Designing a nanobody against an antibiotic biosynthesis monooxygenase

Target, an antibiotic biosynthesis monooxygenase from the PVC group: MICVIATIEVAAGRRDELLALFRNLVPKVRAEDGCIEYAPLIDAPGGLAAQAPPNENSLVILEKWESLDALKAHLKTIHMAEYFEQAEQLRLSMELRILRPALE

Starting nanobody, numbered sequentially along its chain: QVQLQESGGGLVQPGGSLRLSCAASGSDFEFLIMGWYRQTPGNQRELVATINSEGRTKYADSLKGRFTISRENAENTVYLQMNSLKPEDTAIYYCKYLVLGGLFLWKFYWGQGTQVTVSS

Folding the sequences together gives this model.
Amino acid sequence: MICVIATIEVAAGRRDELLALFRNLVPKVRAEDGCIEYAPLIDAPGGLAAQAPPNENSLVILEKWESLDALKAHLKTIHMAEYFEQAEQLRLSMELRILRPALE
Amino acid sequence: QVQLQESGGGLVQPGGSLRLSCAASGSDFEFLIMGWYRQTPGNQRELVATINSEGRTKYADSLKGRFTISRENAENTVYLQMNSLKPEDTAIYYCKYLVLGGLFLWKFYWGQGTQVTVSS
């Protein structure tokens, strides 16, 4: 099982446009073989001092895949290619963390 | 790194035809979406057509039926057949590739552009 955290820096004021693309994309990703979880997330008002300042131009994708091969196959899908084409002007940068359980 | 080489532009009379091509060079890449855009002075680049790796095409509504996009996967080449050309089709035509690299990083590449001029 592989966890993925993708943090996307979004063009100022354009996060709702990017979220609209994810509304169409998410069901297709969740239907892929080996997809356990795929969830776009934004900051919630937590009220805790340890919380990093909210960023309205940030989007986090929380993902879980059965294997690294499932993740690689996901990145090769046509719906991901179409998403990347549609999102080109909306995404300024992306950081990807690929993680595994540390305690089992 | 991917390099894109466009060809086939030029001067043509109204009603004529041109075939644009764009060849990609490089290694360790998958070419998943190939396309053509065009630009007139003072305007943004506008979509002409795209074709994905399964051969599914998308066209700008105003160009349906006159232009045909195709691809040759063995040579990483995209084509645009332009028929029944009109003076309004005069523009710089750019190819664009969406490429998945060997590190699973998606990148966009643009060609240099090729001028198409329809004289009338």

All structures and effects described here are predicted by a model, and none has been checked in the laboratory.

1. Q: What does L98H do in the binder's CDR3? A: Predicted affinity falls sharply. L98 rests against target A81, whereas the histidine variant cannot be placed reliably. A polar ring probably suits this small nonpolar contact less well than leucine. The starting design remains the template, meaning the best design so far, on which each step builds.

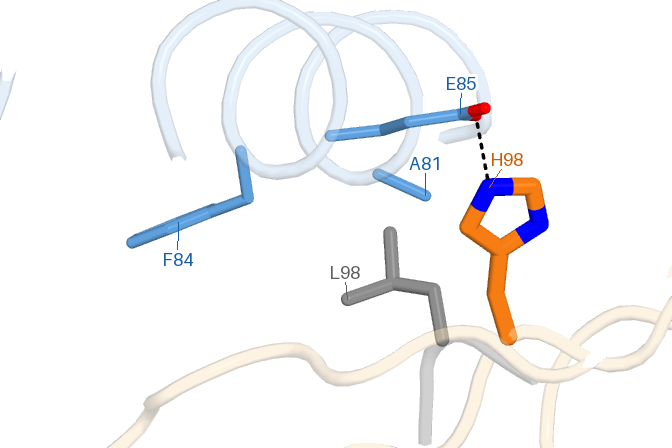
L98H is shown with target A81, F84 and E85, with the old side chain gray, the new one orange and the target's residues blue. In every panel, a dashed line is a polar contact in that particular model; the description keeps to bonds found in a majority of the models.

2. Q: What happens with L32F in CDR1 and F104T and F108A in CDR3? A: Predicted affinity falls, so the template stays. Binder L32 meets target A81, F104 covers target K72, L75 and K76, and F108 lies against target F84, E85 and E88. Removing two rings plausibly costs buried surface, but the variant's pose is uncertain.

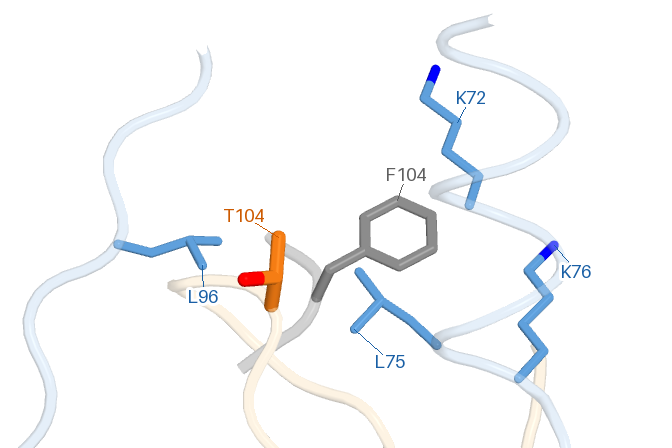
F104T is shown with target K72, L75, K76 and L96.

3. Q: How does the binder fare with E54L in CDR2 and K96P and F108L in CDR3? A: Predicted affinity falls steeply, and the set is dropped. In the template, E54 touches target I78 and K96 forms a salt bridge with target E88. No dependable pose emerges, but proline cannot make that charge pair and may also distort the backbone.

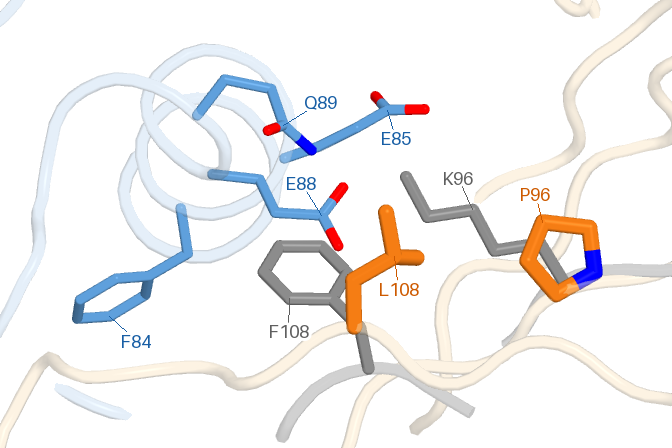
F108L and K96P are overlaid on the template's pose beside target F84, E85, E88 and Q89.

4. Q: What does F104L do alone? A: Predicted affinity is essentially unchanged, and the template keeps F104. Leucine holds on to target L75 while losing K72 and K76, suggesting that the hydrophobic contact with L75 matters most here.

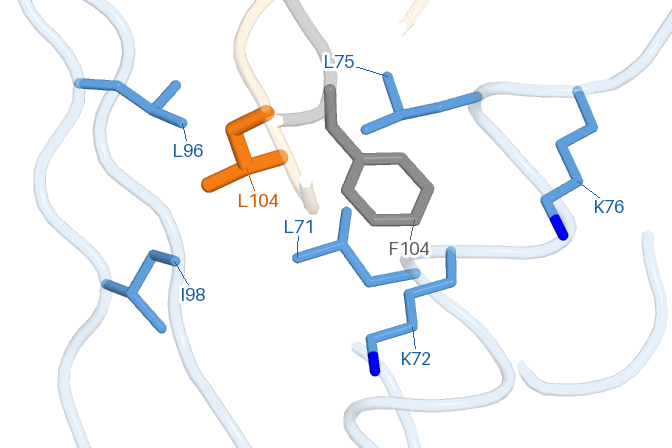
F104L appears among target L71, K72, L75, K76, L96 and I98.

5. Q: What follows from E30R, S53T, F104Y and F108R? A: Predicted affinity falls, and none is kept. Binder E30 in CDR1 and S53 in CDR2 only graze target K76 and I78, respectively. Making the more engaged positions 104 and 108 more polar may be the cost, though the new contacts cannot be assigned with confidence.

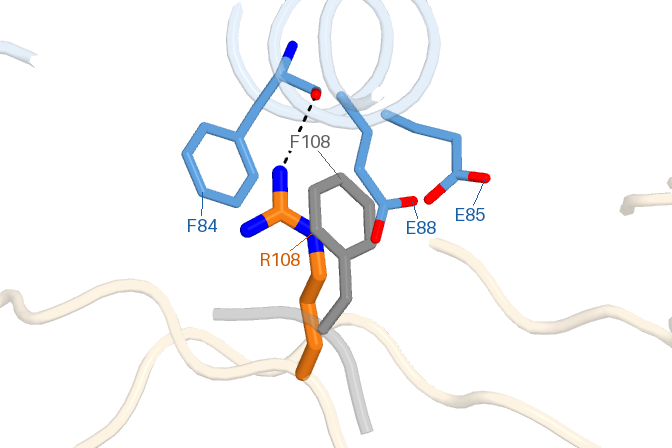
F108R is drawn with target F84, E85 and E88.

6. Q: What about I33V, L98I and F108H? A: There is a large fall in predicted affinity, and the template stands. Binder I33 in CDR1 sits against target A81, E82 and E85, on the helix that binder L98 and F108 also contact. Altering all three may spoil the fit, but there is no trustworthy pose to show how.

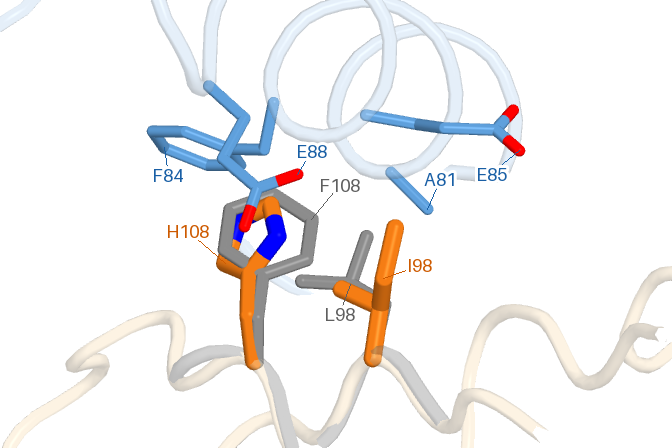
F108H and L98I are overlaid on the template's pose beside target A81, F84, E85 and E88.

7. Q: What is the effect of S53Q? A: Predicted affinity rises. Serine only brushes target I78, while the longer glutamine packs against it and hydrogen-bonds to the backbone of target K76, which may explain the gain. Elsewhere, binder E30 gains a salt bridge with K76 and binder L100 reaches target L75, although I33 loses target E82 and F104 loses target K72 and K76. This variant becomes the template.

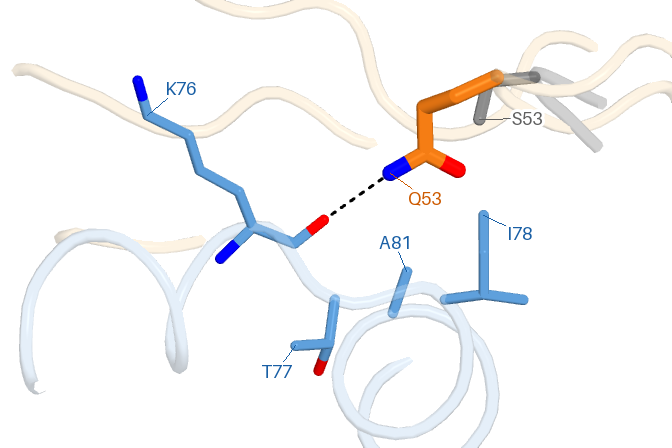
S53Q is shown with target K76, T77, I78 and A81.

8. Q: What comes of L32M, Q53I, W106Y and K107Q? A: Predicted affinity rises, and all four enter the template. Binder Y106 keeps tryptophan's hydrogen bond to the target's L75 backbone, while its packing shifts from target L75, M80, F84 and M94 to A81 and F84. M32 still meets A81, I53 gives up the hydrogen bond to target K76, and Q107 loses a faint contact with F84. Binder L98 gains target E85 amid other gains and losses, and the contacts single out no cause.

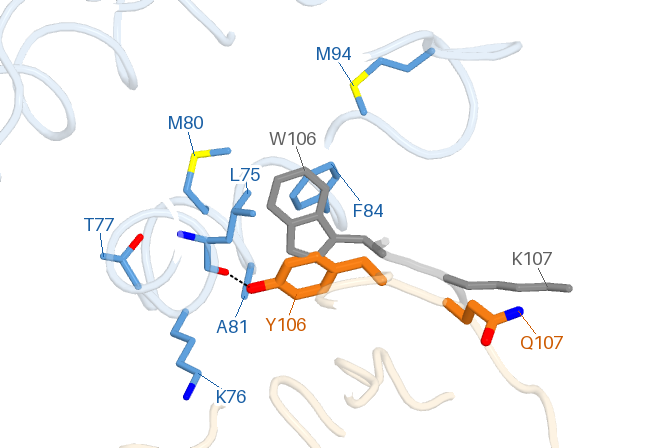
W106Y and K107Q appear with target L75, K76, T77, M80, A81, F84 and M94.

9. Q: How do E54K, F104L and F108L fare together? A: Predicted affinity falls, leaving the template as it is. Positions 54 and 104 keep their partners, but L108 retains only target E88, losing E85. Binder K96 moves its salt bridge from E88 to E85, and L98 loses target F84. The ring at 108 may help organize this patch.

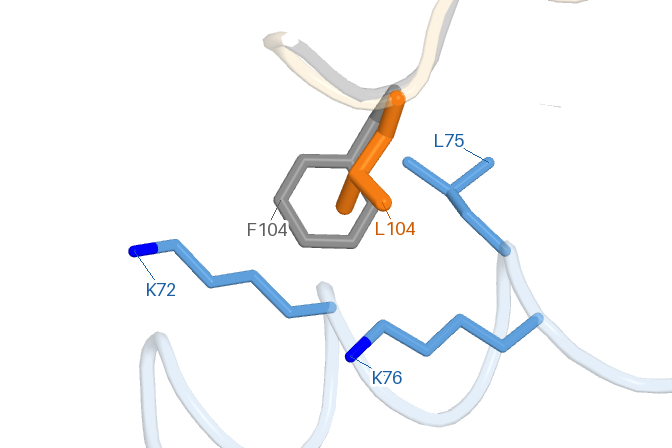
F104L is drawn beside target K72, L75 and K76.

10. Q: What does K96Y do alone? A: Predicted affinity falls, so lysine stays. Tyrosine packs against target E85 and hydrogen-bonds to it, but the salt bridge with target E88 disappears, as does binder L98's contact with target F84. A neutral hydrogen bond seems a poor replacement for positive charge beside these glutamates.

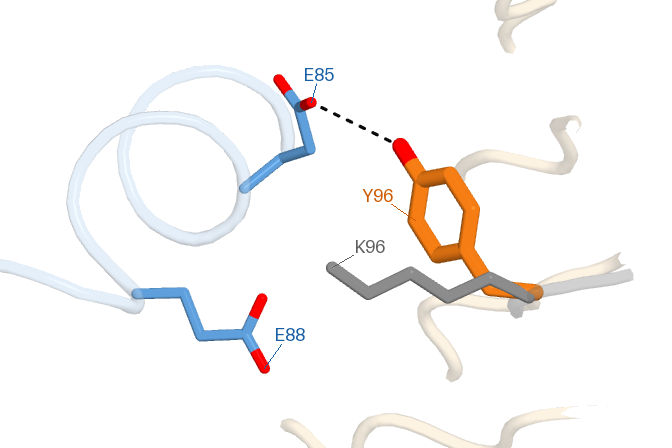
K96Y is shown with target E85 and E88.

11. Q: What happens with I33L, T50Y, Y106I and F108Y? A: Predicted affinity falls a long way, and the set is discarded. Binder I106 cannot make tyrosine's hydrogen bond to the target's L75 backbone and also loses A81, while L33 loses target E82 and E85. New hydrogen bonds, including Y50 to target E82 and Y108 to the target's F84 backbone, apparently do not compensate.

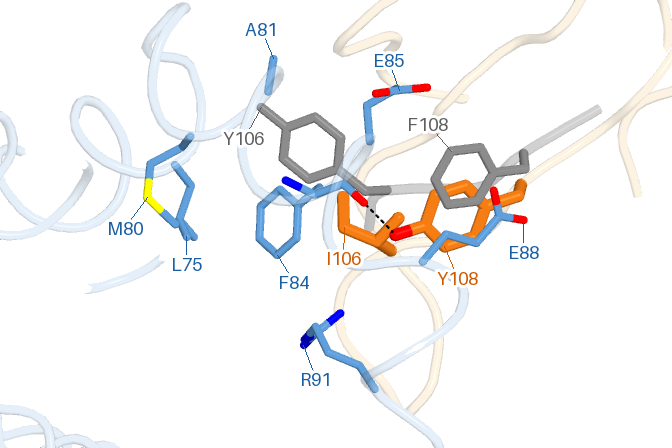
Y106I and F108Y appear with target L75, M80, A81, F84, E85, E88 and R91.

12. Q: What results from M32Q, F104D and Y106W? A: Predicted affinity falls sharply, and the template holds. Q32 and W106 preserve their positions' contacts, but D104 only skims target L75, where phenylalanine spans K72, L75 and K76. A short, charged side chain beside a leucine is the likeliest problem, despite the nearby lysines, though this substitution is not tested alone.

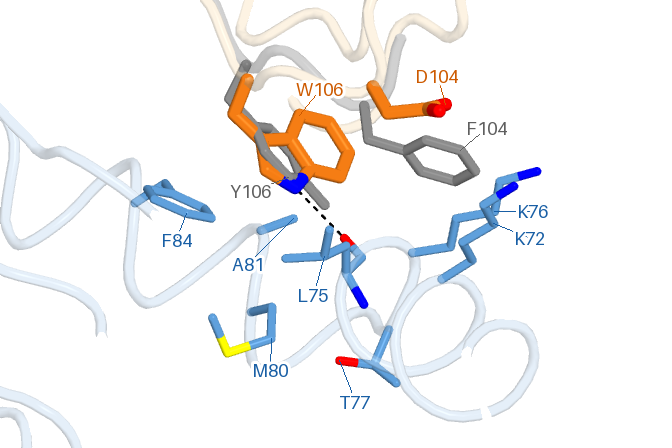
Y106W and F104D are shown with target K72, L75, K76, T77, M80, A81 and F84.

13. Q: What do I33F, I53L, E54G and L100I do? A: The fall in predicted affinity is large, and none carries forward. Binder F33 loses target E85, L53 and G54 leave target I78 almost untouched, and I100 moves from target K76 to L75. Binder L98 also loses target F84 and E85, so the cost may be spread across the interface.

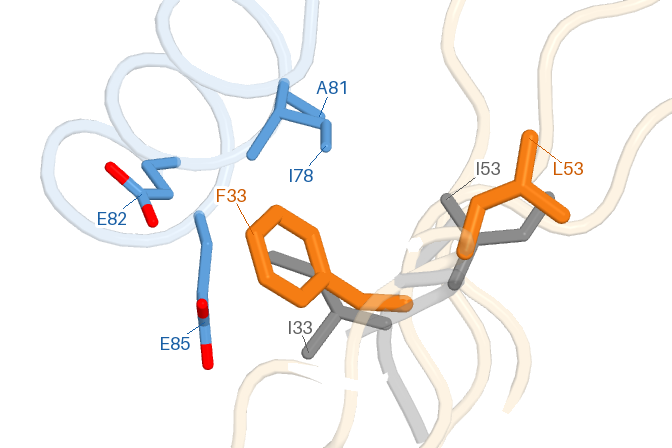
I33F and I53L are drawn with target I78, A81, E82 and E85.

14. Q: What about M32V, F104L and F108L? A: Predicted affinity falls steeply, and the template is retained. V32 and L104 keep their partners, while L108 loses target E85 and binder K96 switches from target E88 to E85. Binder L98 now loses both target F84 and E85, which may explain a deeper fall than in step 9.

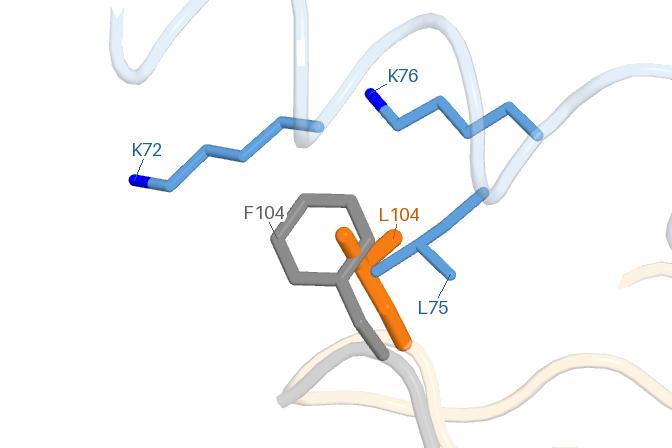
F104L appears beside target K72, L75 and K76.

15. Q: How does the binder respond to T50A, L98I, F104M and F108L? A: Predicted affinity falls, and the variant is set aside. M104 preserves phenylalanine's contacts, but binder I98 loses target A81 and A50 loses a light touch on target E85. L108 again comes with the loss of its E85 contact and of the bridge from binder K96 to target E88.

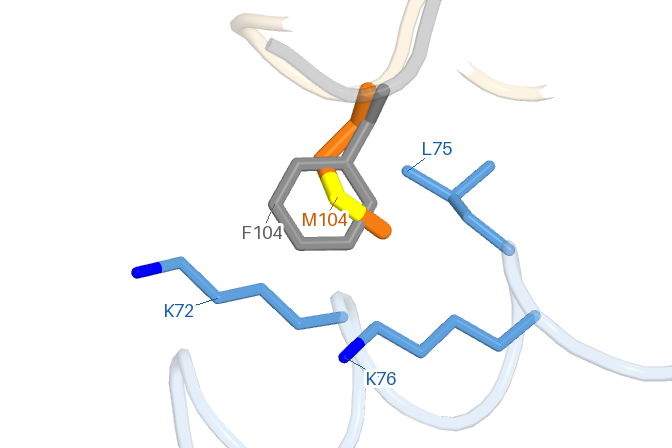
F104M is shown with target K72, L75 and K76.

16. Q: What follows from D28G and E30R in CDR1 and L105E in CDR3? A: Predicted affinity rises, and the template takes all three. Positions 28 and 105 have no stable target contact before or after, and R30, like E30, only grazes target K76. The contacts do not explain this gain.

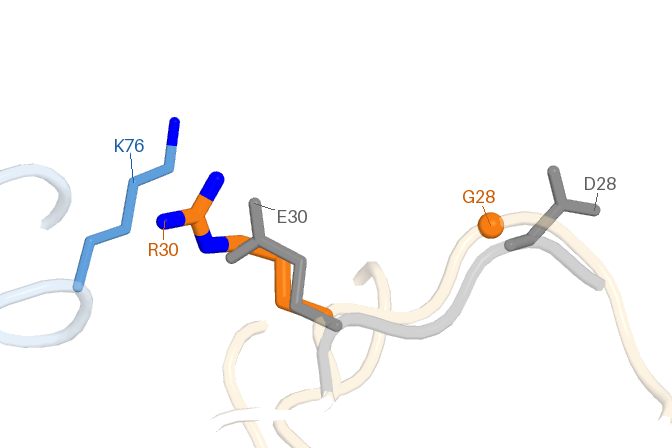
E30R and D28G are drawn with target K76.

The best design overall comes from step 16: QVQLQESGGGLVQPGGSLRLSCAASGSGFRFMIMGWYRQTPGNQRELVATINIEGRTKYADSLKGRFTISRENAENTVYLQMNSLKPEDTAIYYCKYLVLGGLFEYQFYWGQGTQVTVSS

It differs from the start by D28G, E30R, L32M, S53I, L105E, W106Y and K107Q. Its predicted affinity is far higher, and its interface is modelled with confidence.

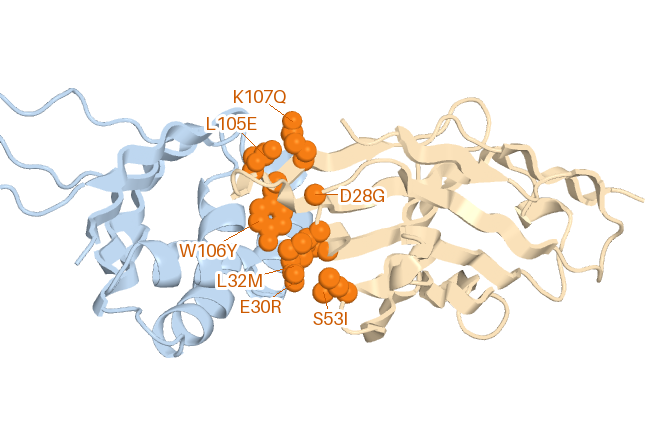
The whole final complex shows the target in pale blue and the binder in pale orange, with side chains that differ from the start as orange spheres.

The predictions favor a binder that covers the target's mostly helical stretch from K72 to E88 with hydrophobic side chains and meets its glutamates with positive charge. Binder M32, I33 and L98 gather around target A81, while N52, I53 and E54 cover target I78. Position 104 appears to need a hydrophobic side chain against target L75, with phenylalanine and leucine about equal. Position 106 seems to suit an aromatic residue that can donate a hydrogen bond to the L75 backbone. Binder R56, K58 and K96 pair with target E82, E85 and E88, respectively, although only K96 is probed by substitution.

The predictions argue against histidine at binder position 98 and against giving up the lysine at 96. They also favor keeping I33 and F108 and avoiding short polar side chains at 104, though that evidence comes only from combined substitutions.